Mutational analysis of a minibinder against diphthine synthase

The target is diphthine synthase from Candidatus Marsarchaeota, and the sequence used may represent one domain of the protein. The site consists mostly of loops, along with a short helical stretch and a little strand, and it mixes hydrophobic and charged side chains. The binder is a helical protein of 74 residues. All structures and effects described here come from computational modelling and are plausible but untested predictions.

Target sequence: MPWLAFVGLGLSANDISLKALETLKESDLIFLDSYTSLVPRFNFLKFSRLIKKEVKPLKREDLEGKGFNKIIELAKKQKVAIVIPGDPFLATTHMTAKLDAEDAGITTFYVPGISIFVVAFSLTGLQIYKAGPPATILEPSPIYNPKSSYSKLIDNLKKGLHTLLLLDIDVEKNRFLSFSRAAELVLAELNRVTQANNLIGIGIRRANSFDQKIYIESLARLKDLHDRRFPQVLVIPGKIDPIEAKALINLGANQKLVESHARTIERIGRKIHLKS

Starting binder: MKFMEWLNSISDEMIQEIYDRITIAAEAAGYDADAVQQRLFMLDEKNRLKAYQAVAKHPETGKVQEIIEYFLYS

This is the structural model for those sequences.
Amino acid sequence: MPWLAFVGLGLSANDISLKALETLKESDLIFLDSYTSLVPRFNFLKFSRLIKKEVKPLKREDLEGKGFNKIIELAKKQKVAIVIPGDPFLATTHMTAKLDAEDAGITTFYVPGISIFVVAFSLTGLQIYKAGPPATILEPSPIYNPKSSYSKLIDNLKKGLHTLLLLDIDVEKNRFLSFSRAAELVLAELNRVTQANNLIGIGIRRANSFDQKIYIESLARLKDLHDRRFPQVLVIPGKIDPIEAKALINLGANQKLVESHARTIERIGRKIHLKS
Amino acid sequence: MKFMEWLNSISDEMIQEIYDRITIAAEAAGYDADAVQQRLFMLDEKNRLKAYQAVAKHPETGKVQEIIEYFLYS
Repeated sequence: MPWLAFVGLGLSANDISLKALETLKESDLIFLDSYTSLVPRFNFLKFSRLIKKEVKPLKREDLEGKGFNKIIELAKKQKVAIVIPGDPFLATTHMTAKLDAEDAGITTFYVPGISIFVVAFSLTGLQIYKAGPPATILEPSPIYNPKSSYSKLIDNLKKGLHTLLLLDIDVEKNRFLSFSRAAELVLAELNRVTQANNLIGIGIRRANSFDQKIYIESLARLKDLHDRRFPQVLVIPGKIDPIEAKALINLGANQKLVESHARTIERIGRKIHLKS
Repeated sequence: MKFMEWLNSISDEMIQEIYDRITIAAEAAGYDADAVQQRLFMLDEKNRLKAYQAVAKHPETGKVQEIIEYFLYS
């Protein structure tokens, strides 16, 4: 029976699940999403030997553009798998590809991968049920500077909710947004509506990888802490309860910073009208 | 088939050596050696690795560059 499987690779070289390995070994054609993120120390040949299949890298247009019709046609006659860093459906564009394949009569499968949504909160000790909608931060350009991600962050902060900020990355388009640059952009936008210098930013480089590092600083300091290893994410806490505070302090957070963050969250939570 | 025949014929040590060569080339050019995306492996008519192509990102500029290395046999 032919299929199109969307298979998660996880965040690090050894995160692949047994279910993923079984699915890939049964598949006839294996494609790799090589543009949405990086998996540190991923060894392409070792992976190909492990699954006993040749792996063919894809460009964005092969999955999100006109090239996807080719994958659909292959999946009508063969067992096709697309391997994606992290979890396949972190971004909504990959769900669109799945739905398009289903509209074409293709049987689809989802194989989960270790996702940054779960790992970022497990690593920091912030409770995931207190997370608001995540947002993606992009480098502004003269022709494209959307503000919706900052609106989501502001709304989360008003509700005391934590925010995972995904940082724009596209290997082939030379786009790698660091958490320090993201902190600078976020601080600039937040300072338009409230004083946010003492809000905590949690920069995580290479989550769940061999050289993982977690930075817990004020946004004002984090914007100056340059880490050149990718991938990276930024978490901005909302209201921090006592267990969460202990977790952050155990990870190296300054206690006075945690207290100052709490005061800032209380201030943001008051009725402050944002001018349109 | 030719690719998998080749891959199955080489040792784990050779697989690691190929990875190390790619990462050394990236590091020598100032790129992040741990974030190299390997893309293409080309074989010669004797089914030996002829060349590879990889993509690396410069940690300071963000520039993406292709790295190509050729293996010479007799």

Each round makes one mutation in the reference, meaning the best design up to that point, and compares the two. The starting binder is the first reference.

Round 1. Under the Phe3Arg mutation, interaction with the target is predicted to be disfavoured. In the reference, Phe3 in the binder's first helix rests against target Leu45 and Glu54. With arginine, the model cannot place the binder reliably, so no new contacts can be assigned. A charged side chain is probably a poor substitute for an aromatic ring beside the leucine. Phe3 is retained.

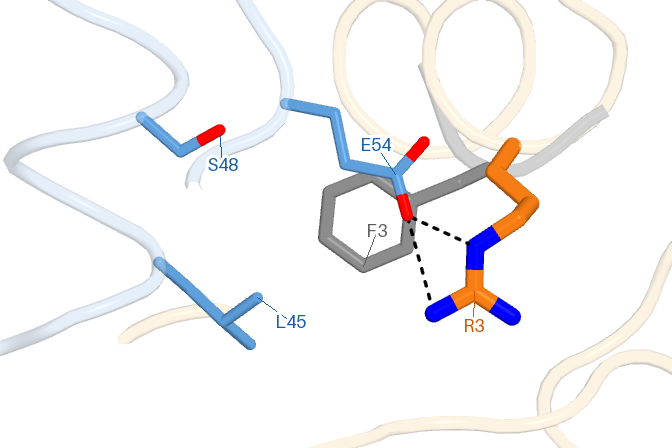
Phe3Arg near target Leu45, Ser48 and Glu54, with the old side chain in gray, the new one in orange and target residues in blue. Each close-up shows one of several predicted models, with close polar atoms joined by dashes; the text counts only contacts that most of the models share.

Round 2. Phe3Trp pushes predicted binding downward. The larger ring keeps the contacts with target Leu45 and Glu54 and also reaches Phe44 and Ser48. These added contacts do not explain the decline, although tryptophan may fit the space less comfortably. Phe3 again stays.

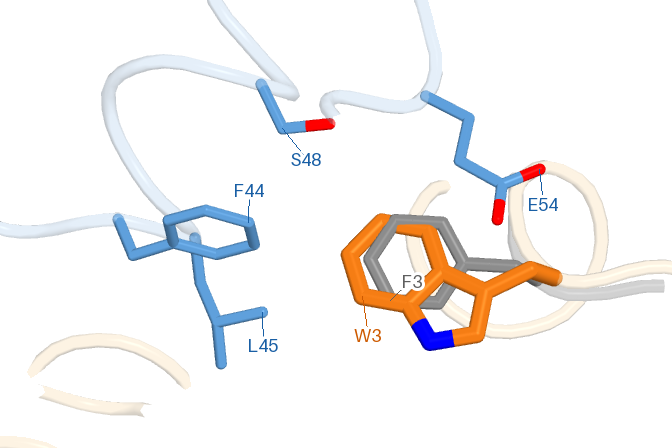
Phe3Trp with target Phe44, Leu45, Ser48 and Glu54.

Round 3. Computed against the reference, Ile18Lys is strongly positive for binding. Ile18, in the binder's second helix, lies against target Leu45, whereas the lysine makes no persistent contact with the target. The binder shifts position: its Gly30 backbone hydrogen-bonds to target Arg228, its Asp32 hydrogen-bonds to the backbone of target Phe230, and its Asp34 meets target Leu38. Binder Phe3, Met4 and Leu7 lose contact with target Glu54, Lys52 and Ser48, respectively. The benefit therefore seems to come indirectly, through the new placement. This variant becomes the reference.

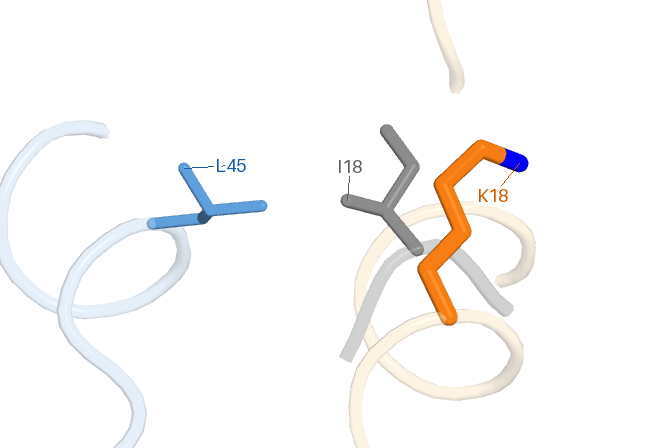
Ile18Lys with target Leu45.

Round 4. With Gln16Glu applied, binding is presumably enhanced. Gln16, also in the binder's second helix, only grazes target Asn43 and Lys46. Glutamate lies against Lys46 and forms a salt bridge with it, while binder Tyr19 gains contact with target Phe42. Since the two side chains are similar in size, the added negative charge is the likely cause. The mutation is carried forward, and the reference now contains Lys18 and Glu16.

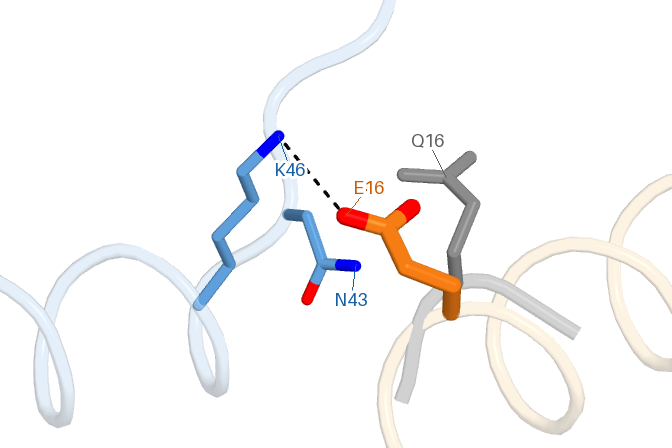
Gln16Glu with target Asn43 and Lys46.

Round 5. The modelled interaction of the Tyr19Met variant loses considerable strength against the reference. Tyr19, one helical turn beyond binder Glu16, covers target Arg41, Phe42 and Asn43, but methionine only brushes Asn43. Binder Leu7 gains packing against target Arg49, and binder Phe41 loses target Pro57. A flexible chain apparently cannot replace the broad ring on this loop, and Tyr19 is kept.

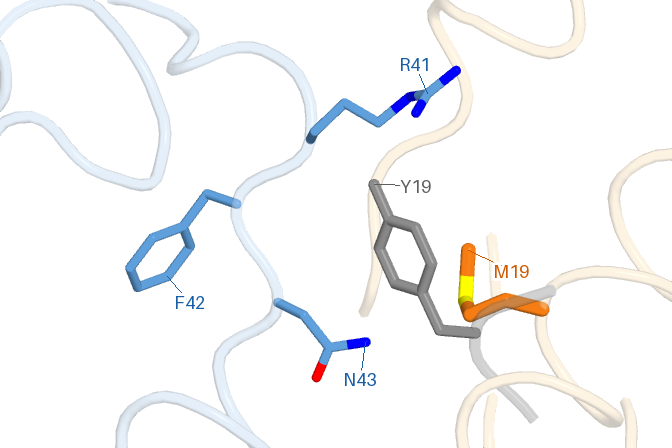
Tyr19Met with target Arg41, Phe42 and Asn43.

Round 6. Under Asn8Ser, the interaction is expected to be disfavoured. Asn8, in the binder's first helix, has only marginal contact with target Arg49, and the shorter serine has no lasting contact with the target. So small a change hardly accounts for the result. The reference is unchanged.

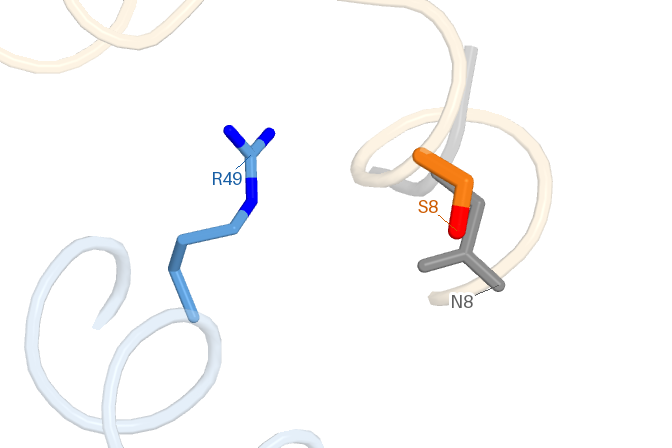
Asn8Ser with target Arg49.

Round 7. Asn8Asp moves computed binding downward. Like asparagine, the aspartate only skims target Arg49, and it forms no salt bridge despite its complementary charge. Elsewhere, binder Phe41 loses contact with target Leu45. The contacts offer no common reason why both substitutions fall short, and Asn8 remains.

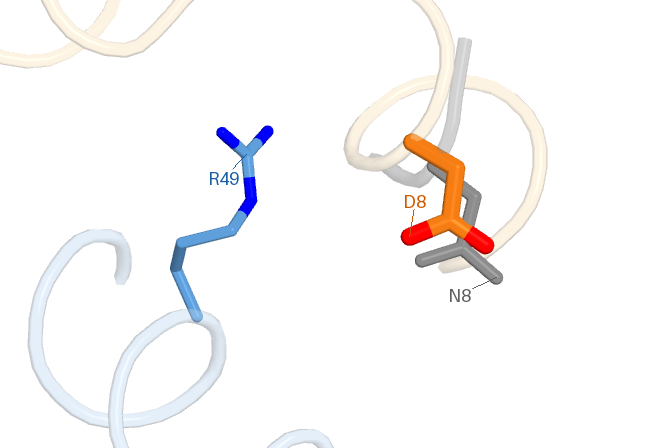
Asn8Asp with target Arg49.

Round 8. Compared with the reference, Gln37Asn is essentially flat for predicted binding. Position 37, in the binder's third helix, makes only glancing contact with target Phe44 with either amide. Binder Tyr19 loses its contact with target Phe42, at no evident cost. This peripheral position appears to tolerate shortening, but the mutation is not adopted.

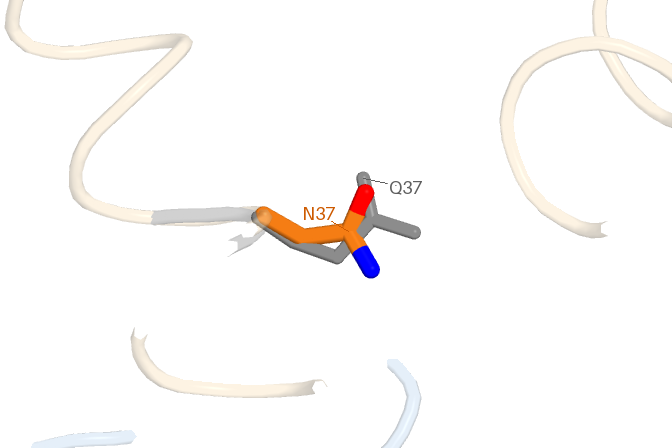
Arrangement of Gln37Asn, with no target residue near enough to be drawn.

Round 9. With Arg39Glu in place, predicted binding is reduced. Arg39, in the binder's third helix, lies along target Val171 and Asn174, which glutamate scarcely reaches. Binder Phe41 also loses target Leu45. New contacts from binder Phe3 to target Glu54 and binder Met4 to target Lys53 do not compensate, nor does a salt bridge from binder Arg48 to target Glu54. The shorter reach probably matters, and a negative charge near target Glu172 may contribute. Arg39 is retained.

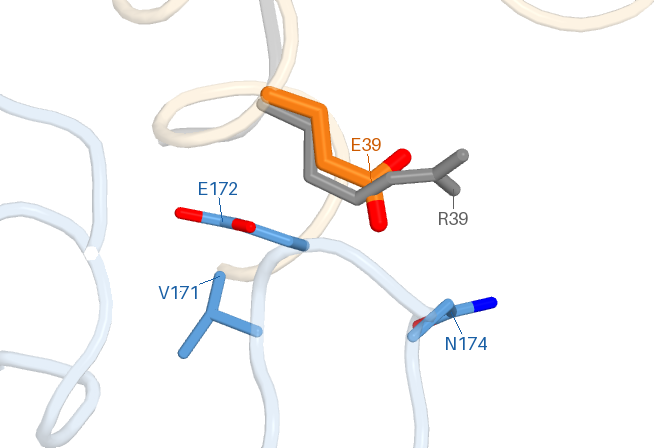
Arg39Glu with target Val171, Glu172 and Asn174.

Round 10. The Met4Phe variant roughly keeps the predicted strength of the reference. Met4, near the start of the binder's first helix, touches target Glu54, and phenylalanine adds Lys53. Extra hydrophobic surface against these charged residues seems to offer little, so Met4 stays.

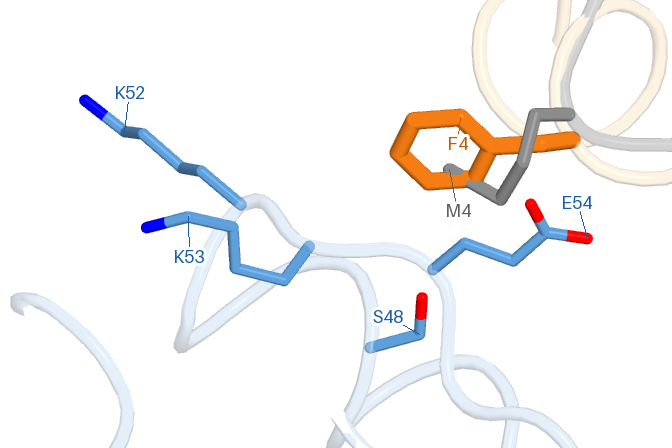
Met4Phe with target Ser48, Lys52, Lys53 and Glu54.

Round 11. Under Glu16Lys, the model predicts a less favourable interaction. Charge reversal removes the packing and salt bridge with target Lys46, leaving only slight contact with target Asn43. Binder Phe41, Met42 and Arg48 also lose target Leu45, Tyr35 and Pro57, respectively. Together with round 4, this suggests that Lys46 prefers an acidic partner to a neutral or basic one. Glu16 is kept.

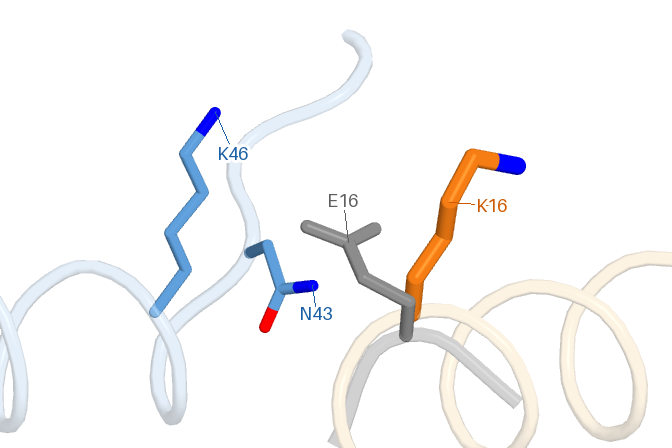
Glu16Lys with target Asn43 and Lys46.

Round 12. Phe41Leu drives expected binding downward. From the binder's third helix, Phe41 fills a hydrophobic patch formed by target Leu32, Phe44, Leu45, Val55 and Pro57. Leucine retains only Phe44. In addition, binder Trp6 loses target Leu45, and binder Met42 loses target Tyr35 and Val171. The smaller side chain probably underfills the patch and loosens the surrounding contacts. Phe41 remains.

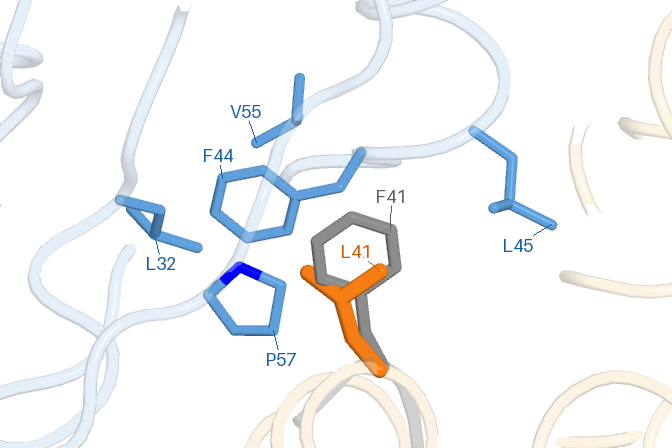
Phe41Leu with target Leu32, Phe44, Leu45, Val55 and Pro57.

Round 13. Computed against the reference, Leu7Thr is strongly negative for binding. Leu7, in the binder's first helix, sits against target Leu45 and hydrogen-bonds through its backbone to target Arg49. The threonine variant yields no dependable binding arrangement. Being shorter, more polar and less suited to a helix, threonine could plausibly disturb both contacts. Leu7 is retained.

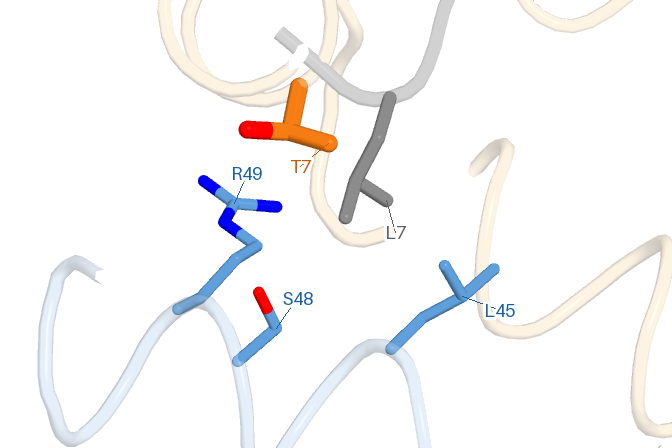
Leu7Thr with target Leu45, Ser48 and Arg49.

Round 14. With Gln38Tyr applied, binding is predicted to be greatly reduced. Gln38, in the binder's third helix, hydrogen-bonds to the backbone of target Ser34 and Ser37 while nestling among target Leu38, Phe44 and Val171. With tyrosine, the placement of the binder becomes uncertain. The rigid ring is probably too bulky here and unable to reproduce the amide's hydrogen bonds. Gln38 stays.

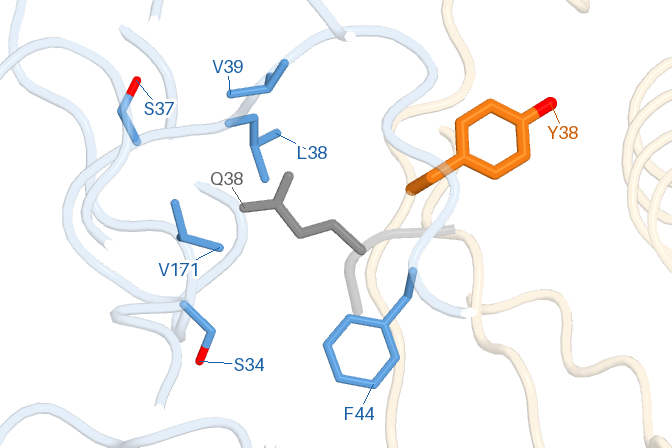
Gln38Tyr with target Ser34, Ser37, Leu38, Val39, Phe44 and Val171.

The best design overall is the one from round 4, carrying Ile18Lys and Gln16Glu. It is predicted to bind far better than the starting binder, and its interface is modelled with confidence.

Final binder: MKFMEWLNSISDEMIEEKYDRITIAAEAAGYDADAVQQRLFMLDEKNRLKAYQAVAKHPETGKVQEIIEYFLYS

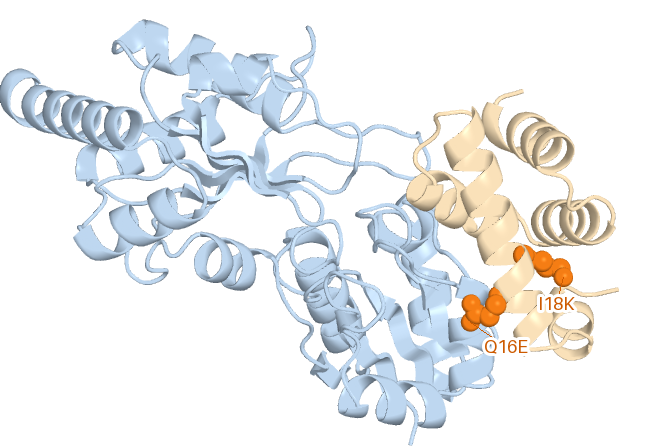
The final complex, with the target in pale blue, the binder in pale orange and side chains that differ from the start as orange spheres.

For this target, the predictions favour hydrophobic coverage around its Phe44 and Leu45, supplied by binder Phe3, Leu7 and Phe41. On the target's adjoining loop, they favour an aromatic ring at binder position 19 and a slender, hydrogen-bonding glutamine at 38. They also favour an acid at binder position 16 facing target Lys46, a long arginine at 39 along target Val171 and Asn174, and asparagine at 8. Lysine is preferred to isoleucine at 18, apparently for its effect on the binder's placement. Salt bridges from binder Asp12 to target Arg49 and from binder Asp32 and Asp34 to target Arg206 are present in the final model, though untested by mutation. Binder positions 4 and 37 tolerate the substitutions tried.

The predictions argue against smaller or more polar residues at binder positions 7 and 41, arginine at 3, loss of the ring at 19, charge reversal at 16 or 39, and bulkier rings at 3 or 38. Fit appears to matter more here than additional contacts.